Side-chain replacements in an antibody against a ribonuclease P protein

The target is the protein component of Nitrosomonas ribonuclease P, the enzyme that trims the 5′ ends of precursor tRNAs. The binder is an antibody Fv, numbered sequentially along each chain.

Target sequence: MVRKKYSLPRNRRLHHAKAFSAVFRYRHQVRGNYVQVYAKPNGLSFSRLGLIVSKKVERSAVKRNRIKRILRETFRTFQSCDNAVQMDWVMRQQLPISAEISRQLIAEIRLLMQQLQKCHDS

Starting antibody: VH: QVQLVQSGAEVKKPGSSVKVSCKASGGFLFNSIVSWVRQAPGQGLEYLGYIVPLSGETRYNQKFKGRVTITADKSTSTAYMELSSLRSEDTAVYYCARTQPLFATGDNILYWGQGTMVTVSS VL: DVVMTQSPLSLPVTLGQPASISCRSSQSIDEGDGDIDLYWFQQRPGQSPRRLIYKVSNRDSGVPDRFSGSGSGTDFTLKISRVEAEDVGVYYCMQESGGLWTFGQGTKLEIK

Folding the sequences together gives this model.
Amino acid sequence: MVRKKYSLPRNRRLHHAKAFSAVFRYRHQVRGNYVQVYAKPNGLSFSRLGLIVSKKVERSAVKRNRIKRILRETFRTFQSCDNAVQMDWVMRQQLPISAEISRQLIAEIRLLMQQLQKCHDS
Amino acid sequence: QVQLVQSGAEVKKPGSSVKVSCKASGGFLFNSIVSWVRQAPGQGLEYLGYIVPLSGETRYNQKFKGRVTITADKSTSTAYMELSSLRSEDTAVYYCARTQPLFATGDNILYWGQGTMVTVSS
Amino acid sequence: DVVMTQSPLSLPVTLGQPASISCRSSQSIDEGDGDIDLYWFQQRPGQSPRRLIYKVSNRDSGVPDRFSGSGSGTDFTLKISRVEAEDVGVYYCMQESGGLWTFGQGTKLEIK
Repeated sequence: MVRKKYSLPRNRRLHHAKAFSAVFRYRHQVRGNYVQVYAKPNGLSFSRLGLIVSKKVERSAVKRNRIKRILRETFRTFQSCDNAVQMDWVMRQQLPISAEISRQLIAEIRLLMQQLQKCHDS
Repeated sequence: QVQLVQSGAEVKKPGSSVKVSCKASGGFLFNSIVSWVRQAPGQGLEYLGYIVPLSGETRYNQKFKGRVTITADKSTSTAYMELSSLRSEDTAVYYCARTQPLFATGDNILYWGQGTMVTVSS
Repeated sequence: DVVMTQSPLSLPVTLGQPASISCRSSQSIDEGDGDIDLYWFQQRPGQSPRRLIYKVSNRDSGVPDRFSGSGSGTDFTLKISRVEAEDVGVYYCMQESGGLWTFGQGTKLEIK
């Protein structure tokens, strides 16, 4: 039984431009209202997450940090199918995000991830 | 198959308001954004702003702040753009445009309304 | 704020010849992540705008392969490899940031 890890340690994060570019070039993506999500199978035993939360979209560093926490938490708690393909995920913020819409943001991320998640045949 | 149908042409006097409608056949989808653009005769495209119909959140081009109001009615799948304190310079074709999420490849599908001519003359 | 500047503003072209339209942003819109929100639109006479290219270089569905986009940083280009009569119209570049759109001035393509 593979243990599902809900924490987001450093090895579960995408850091390098090459990793982001590989996900973008795979062209498996969906755009929501607030976030665009990209995913690529990674051939690992676990999924990874990269974030693009830029100053040009969200000027306040405090707000950017809050948004990153929400995105990481949603990734960490996302329930995949039993035979989930492990993927490298990228989430890119597209619109300013107020505190009032945090619940809508979480619902959006889950829906977008559900649309992109690949599962092995069972 | 989403189509955007806009209200008919209007002739207005300076100082009045106009409210243009944009009805989406097939309803508003989760993650839709409705944007408004205008084009004065013989001129280029000019962005007015957007609404996220599900949340009601809006943002406007700073040039029009205080004069433009964008709203949406989810029960009728209709977005509205109201421009107040009309001037002759506001004579233009007004377009709505809509996106929706798309699986796998590409960006969101982009649909345009047919345009609404608003003429401001004394 | 970012300003998008197109050149040329008027582009007379002989049928079957290539055309090239430049779009320059006042600041870099390439943050180094390779996902640049730069778009190209076509507006034929009397019609609503139509998106041709999204994210710098990707053709929208149904767009002929004679249209291509390229660029990075502040400099972007739309090319038409062989102009056809149906290509007459005005071409706009557009940058999206935080949901807001910024258009260039437009380039009127005409057959001479």

The site spans several strands with adjoining loops and helices. It mixes basic residues (Arg31, Lys56, Arg92) with polar, aromatic and aliphatic ones (Asn33, Tyr34, Tyr38, Val57, Leu95). Every structure and effect described here comes from a computed prediction of the interface, not from measurement.

1. Light-chain E31T, in CDR-L1, makes the modelled interaction weaker. Glu31 only grazes target Ser54 and Lys56, and threonine finds no lasting partner. Nearby, light-chain Asp35 loses its salt bridge to target Arg92 and its packing against Arg92 and Phe24. The glutamate may help settle this acidic loop against a basic surface. The starting antibody remains the current lead.

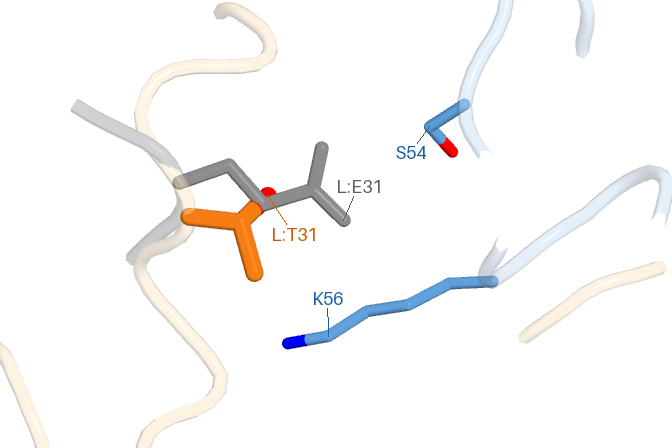
Light-chain E31T, with the old side chain gray, the new one orange, and target Ser54 and Lys56 blue. In every panel, a dashed line is a polar contact in that particular model; the text follows the consensus of the predictions, so the two can differ.

2. Heavy-chain R59Q, in CDR-H2, is predicted to impair binding severely. Arg59 rests against target Pro96, whereas the glutamine candidate cannot be placed reliably on the target. Arginine's reach or charge may matter, but there are no dependable new contacts to show which.

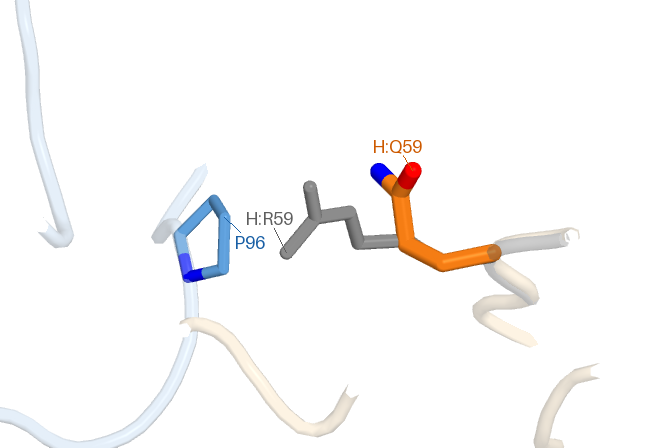
Heavy-chain R59Q beside target Pro96, with the candidate laid onto the earlier design's pose.

3. For light-chain D35K, in CDR-L1, the predicted effect is strongly negative. Asp35 lies against target Phe24, hydrogen-bonds to Tyr38 and forms a salt bridge with Arg92. With lysine, the antibody's placement becomes uncertain, plausibly because a positive charge now faces that arginine.

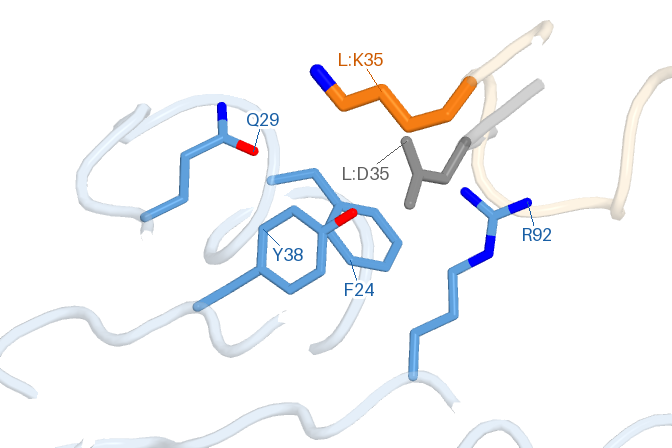
Light-chain D35K with target Phe24, Gln29, Tyr38 and Arg92.

4. With heavy-chain P101F, in CDR-H3, the modelled interface improves. Proline scarcely reaches target Arg31, while phenylalanine packs against it, as suits an aromatic face beside a cation. In CDR-H1, heavy-chain Phe30 gains a hydrogen bond to target Asn33, and heavy-chain Asn31 bonds to the backbone of target Arg31 and Asn33. These gains apparently outweigh some lost packing and a lost salt bridge between heavy-chain Asp107 and target Arg31. This candidate becomes the current lead.

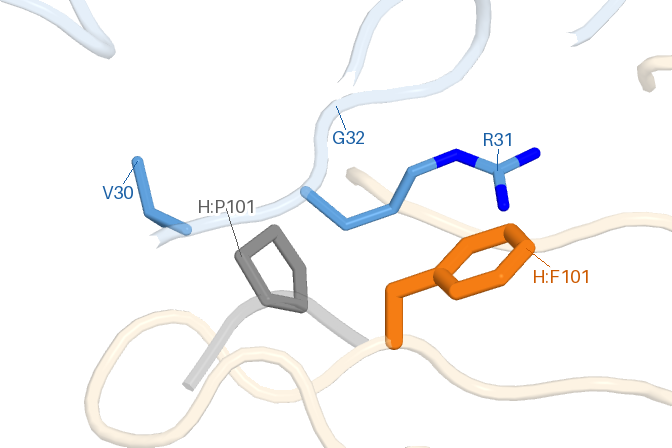
Heavy-chain P101F with target Val30, Arg31 and Gly32.

5. Heavy-chain T105N in CDR-H3, together with light-chain D37Y in CDR-L1, is expected to reduce affinity. The old residues brush target Gln29 and Gln94, respectively. The antibody now sits differently: Asn105 skims target Ala22 and Lys40, while Tyr37 hydrogen-bonds to target Ser21 and leans on Arg25. New contacts need not mean a better fit, and neither replacement can be blamed alone.

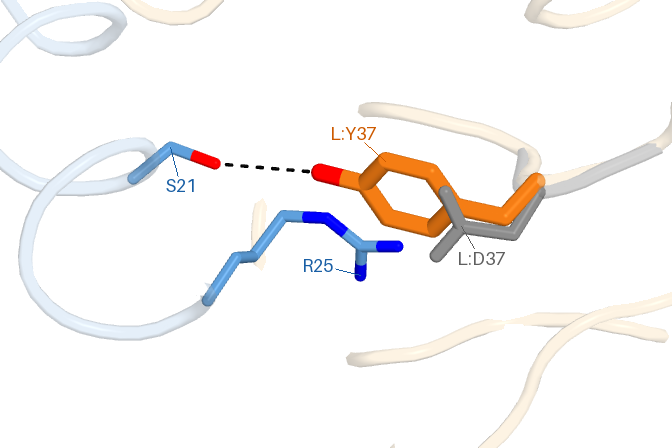
Light-chain D37Y with target Ser21 and Arg25, the old binder laid onto the new pose.

6. When light-chain E31D in CDR-L1 accompanies light-chain G98A in CDR-L3, the modelled interface deteriorates sharply. In the current lead, Glu31 lies against target Lys56, and Gly98 lightly touches Val57 and the stretch from Gln94 to Pro96 of the target. The candidate has no trustworthy placement. Aspartate keeps the charge but shortens its reach, a possible cause that this pair cannot isolate.

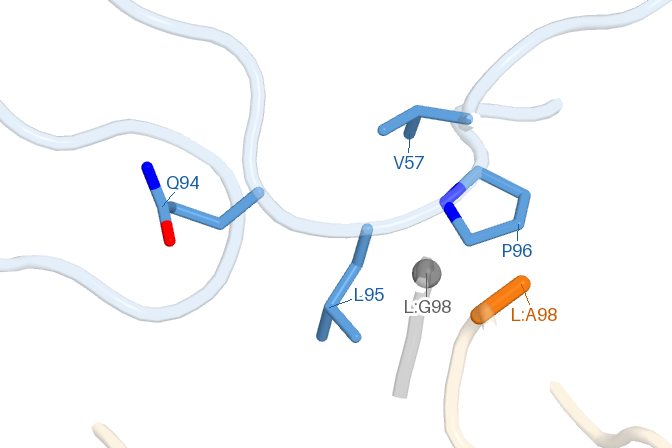
Light-chain G98A with target Val57, Gln94, Leu95 and Pro96.

7. Light-chain G32P in CDR-L1, paired with light-chain G98A, makes the modelled interaction stronger. Where Gly32 has no stable contact, proline meets target Ile52 and Arg92, and the methyl of Ala98 settles against target Val57. Light-chain Glu31 trades packing on target Lys56 for a salt bridge with Arg92, and light-chain Asp33 gains a hydrogen bond to target Tyr38. Replacing the glycines may fill small gaps and stiffen the loops. Both replacements enter the current lead, showing that Ala98 is acceptable in this setting.

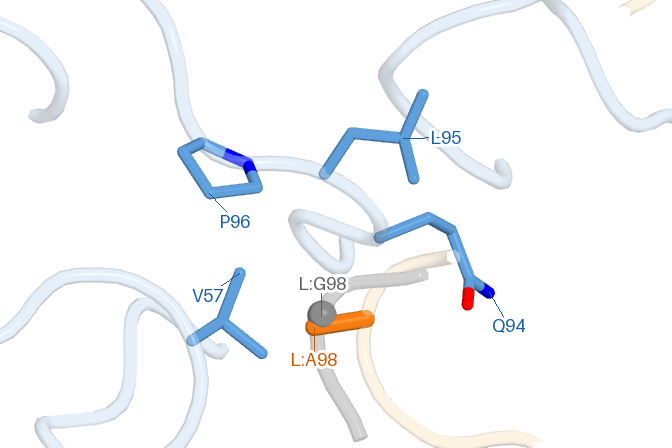
Light-chain G98A beside target Val57 and Gln94 to Pro96.

8. Heavy-chain S32Q in CDR-H1 and T105S in CDR-H3 have an essentially neutral predicted effect. Heavy-chain residue 32 bonds to target Asn33 through its backbone, which glutamine preserves, and either side chain at 105 makes only glancing contact near target Gln29. Neither side chain appears to carry much load, and the current lead stays.

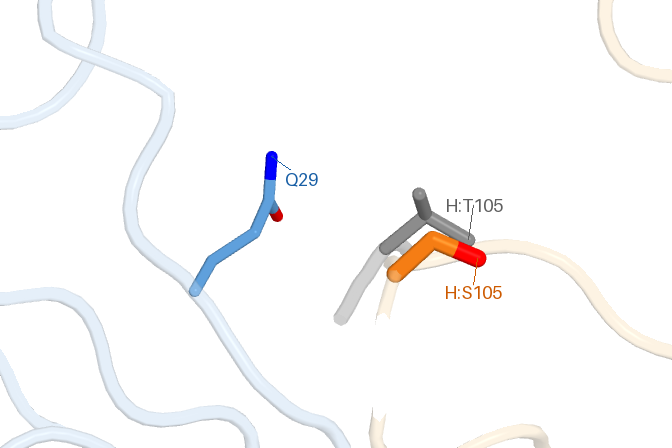
Heavy-chain T105S with target Gln29.

9. Heavy-chain G106F in CDR-H3 and light-chain D33Y in CDR-L1 leave the modelled interaction about as strong as before. Phe106 packs against target Gln29, which glycine hardly reaches. Tyr33 gives up aspartate's salt bridge to target Arg92 and hydrogen bond to Tyr38, keeps contact with Phe24, and adds Ala17, Phe20 and Ile52. Nonpolar gains may offset polar losses. The pair is not retained.

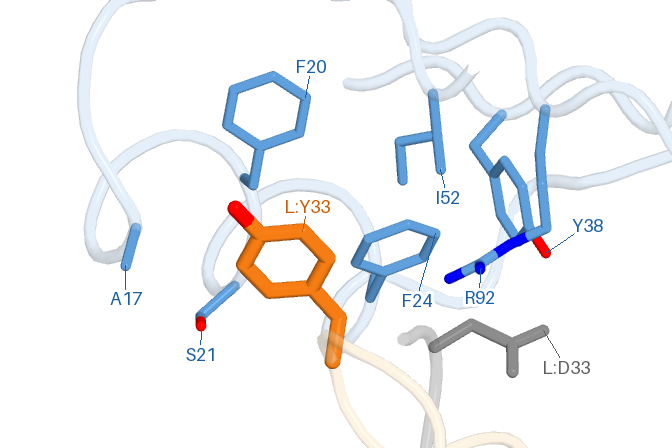
Light-chain D33Y among target residues including Phe20, Phe24, Tyr38, Ile52 and Arg92.

10. Heavy-chain F101H with light-chain A98G is expected to reduce affinity greatly. Histidine still lies against target Arg31, but its ring is smaller and more polar, and glycine gives up the close fit to target Val57. Light-chain Lys55 also comes near the like-charged target Arg31. Any of these could contribute, and the current lead keeps Phe101 and Ala98.

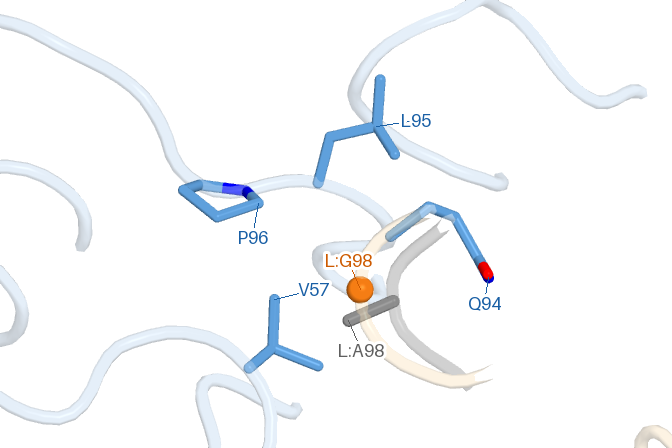
Light-chain A98G with target Val57, Gln94, Leu95 and Pro96.

11. Heavy-chain F103E, in CDR-H3, is predicted to improve binding. Phenylalanine contacts target Val30 and Gln115, and glutamate keeps only the latter. However, the backbones of heavy-chain Ala104 and Gly106 gain hydrogen bonds to target Gln115 and Gln29, respectively, and light-chain Asp35 gains a salt bridge to target Arg27. Glu103 forms no salt bridge itself, so the benefit may come from loop seating or general attraction to a basic protein. It joins the current lead.

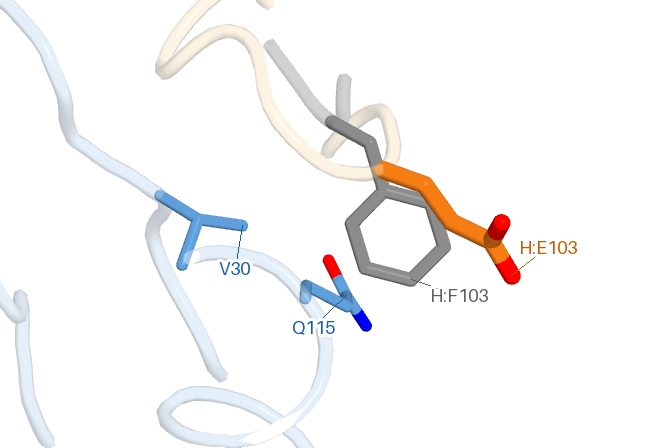
Heavy-chain F103E with target Val30 and Gln115.

12. Heavy-chain T58A, in CDR-H2, leaves predicted binding much the same. Neither residue engages the target consistently, and added packing between heavy-chain Ser55 and target Tyr34 brings no evident benefit. Thr58 stays.

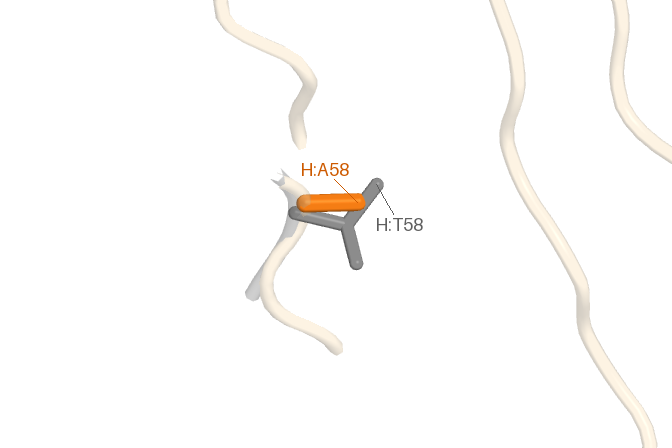
Heavy-chain T58A, with no target residue close enough to draw.

13. For heavy-chain E57S, in CDR-H2, the predicted effect is roughly neutral. Glu57 hydrogen-bonds to target Tyr34 and Ser98 and touches Ile101, but sits near the target's negative Glu100. Serine keeps only the Tyr34 bond, so relief from repulsion may balance the lost contacts. The current lead is unchanged.

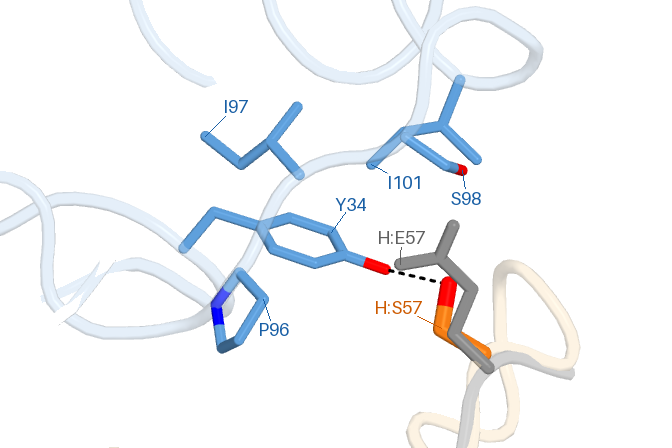
Heavy-chain E57S with target Tyr34, Pro96, Ile97, Ser98 and Ile101.

14. With heavy-chain F101M, the modelled interaction gets much weaker. Methionine keeps the contact with target Arg31 and adds Asn33, so the contacts alone do not explain the drop. Since proline also does worse here, as does the candidate carrying histidine, a flat, nonpolar aromatic ring seems the best match. Phe101 is retained.

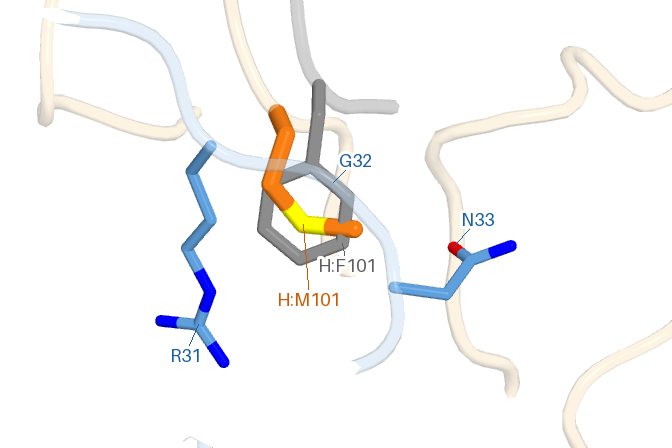
Heavy-chain F101M with target Arg31, Gly32 and Asn33.

15. Heavy-chain S55M, in CDR-H2, is predicted to impair binding greatly. Serine's hydrogen bond to target Tyr34 gives way to packing against Tyr34 and Gln104. Hydrogen bonds from heavy-chain Asn31 to target Asn33 and from heavy-chain Gly106 to target Gln29 also disappear, suggesting that the added bulk disturbs the other loops. Ser55 stays.

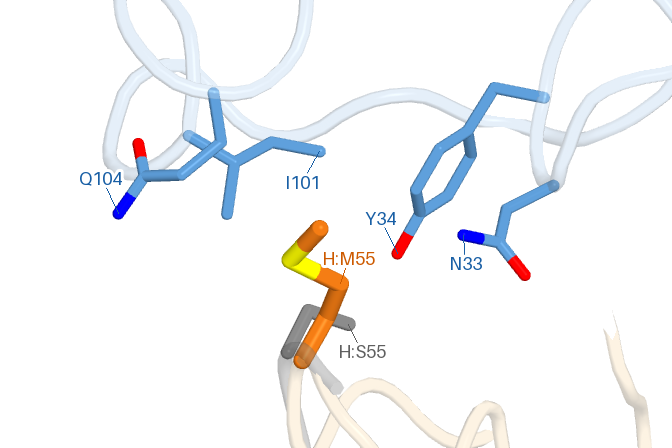
Heavy-chain S55M with target Asn33, Tyr34, Ile101 and Gln104.

The best design overall is candidate 11, carrying heavy-chain P101F and F103E with light-chain G32P and G98A. Its modelled interface is confidently placed and far better than the starting one.

Final antibody: VH: QVQLVQSGAEVKKPGSSVKVSCKASGGFLFNSIVSWVRQAPGQGLEYLGYIVPLSGETRYNQKFKGRVTITADKSTSTAYMELSSLRSEDTAVYYCARTQFLEATGDNILYWGQGTMVTVSS VL: DVVMTQSPLSLPVTLGQPASISCRSSQSIDEPDGDIDLYWFQQRPGQSPRRLIYKVSNRDSGVPDRFSGSGSGTDFTLKISRVEAEDVGVYYCMQESAGLWTFGQGTKLEIK

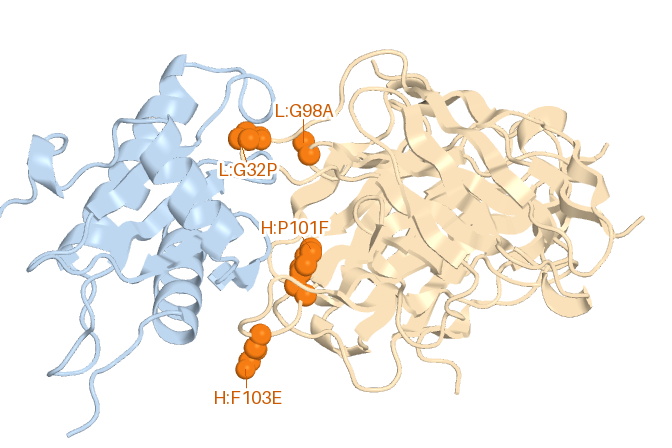
The whole final complex, with the target pale blue, the binder pale orange, and side chains that differ from the start as orange spheres.

On the heavy chain, the predictions favor phenylalanine at 101 against target Arg31, glutamate over phenylalanine at 103, a small hydrogen-bonding residue at 55 beside target Tyr34, and arginine at 59 against target Pro96. Backbone hydrogen bonds from CDR-H1 and CDR-H3 support these contacts, while positions 32, 57, 58 and 105 tolerate the particular replacements in candidates 8, 12 and 13.

On the light chain, they favor an acidic CDR-L1, with Glu31 facing target Lys56 and Arg92 and Asp35 facing target Arg27, plus the compact nonpolar pair Pro32 and Ala98 against target Ile52 and Val57. They argue against removing the charge at light-chain 31, reversing it at light-chain 35, adding bulk at heavy-chain 55, or giving up heavy-chain Arg59 or Phe101.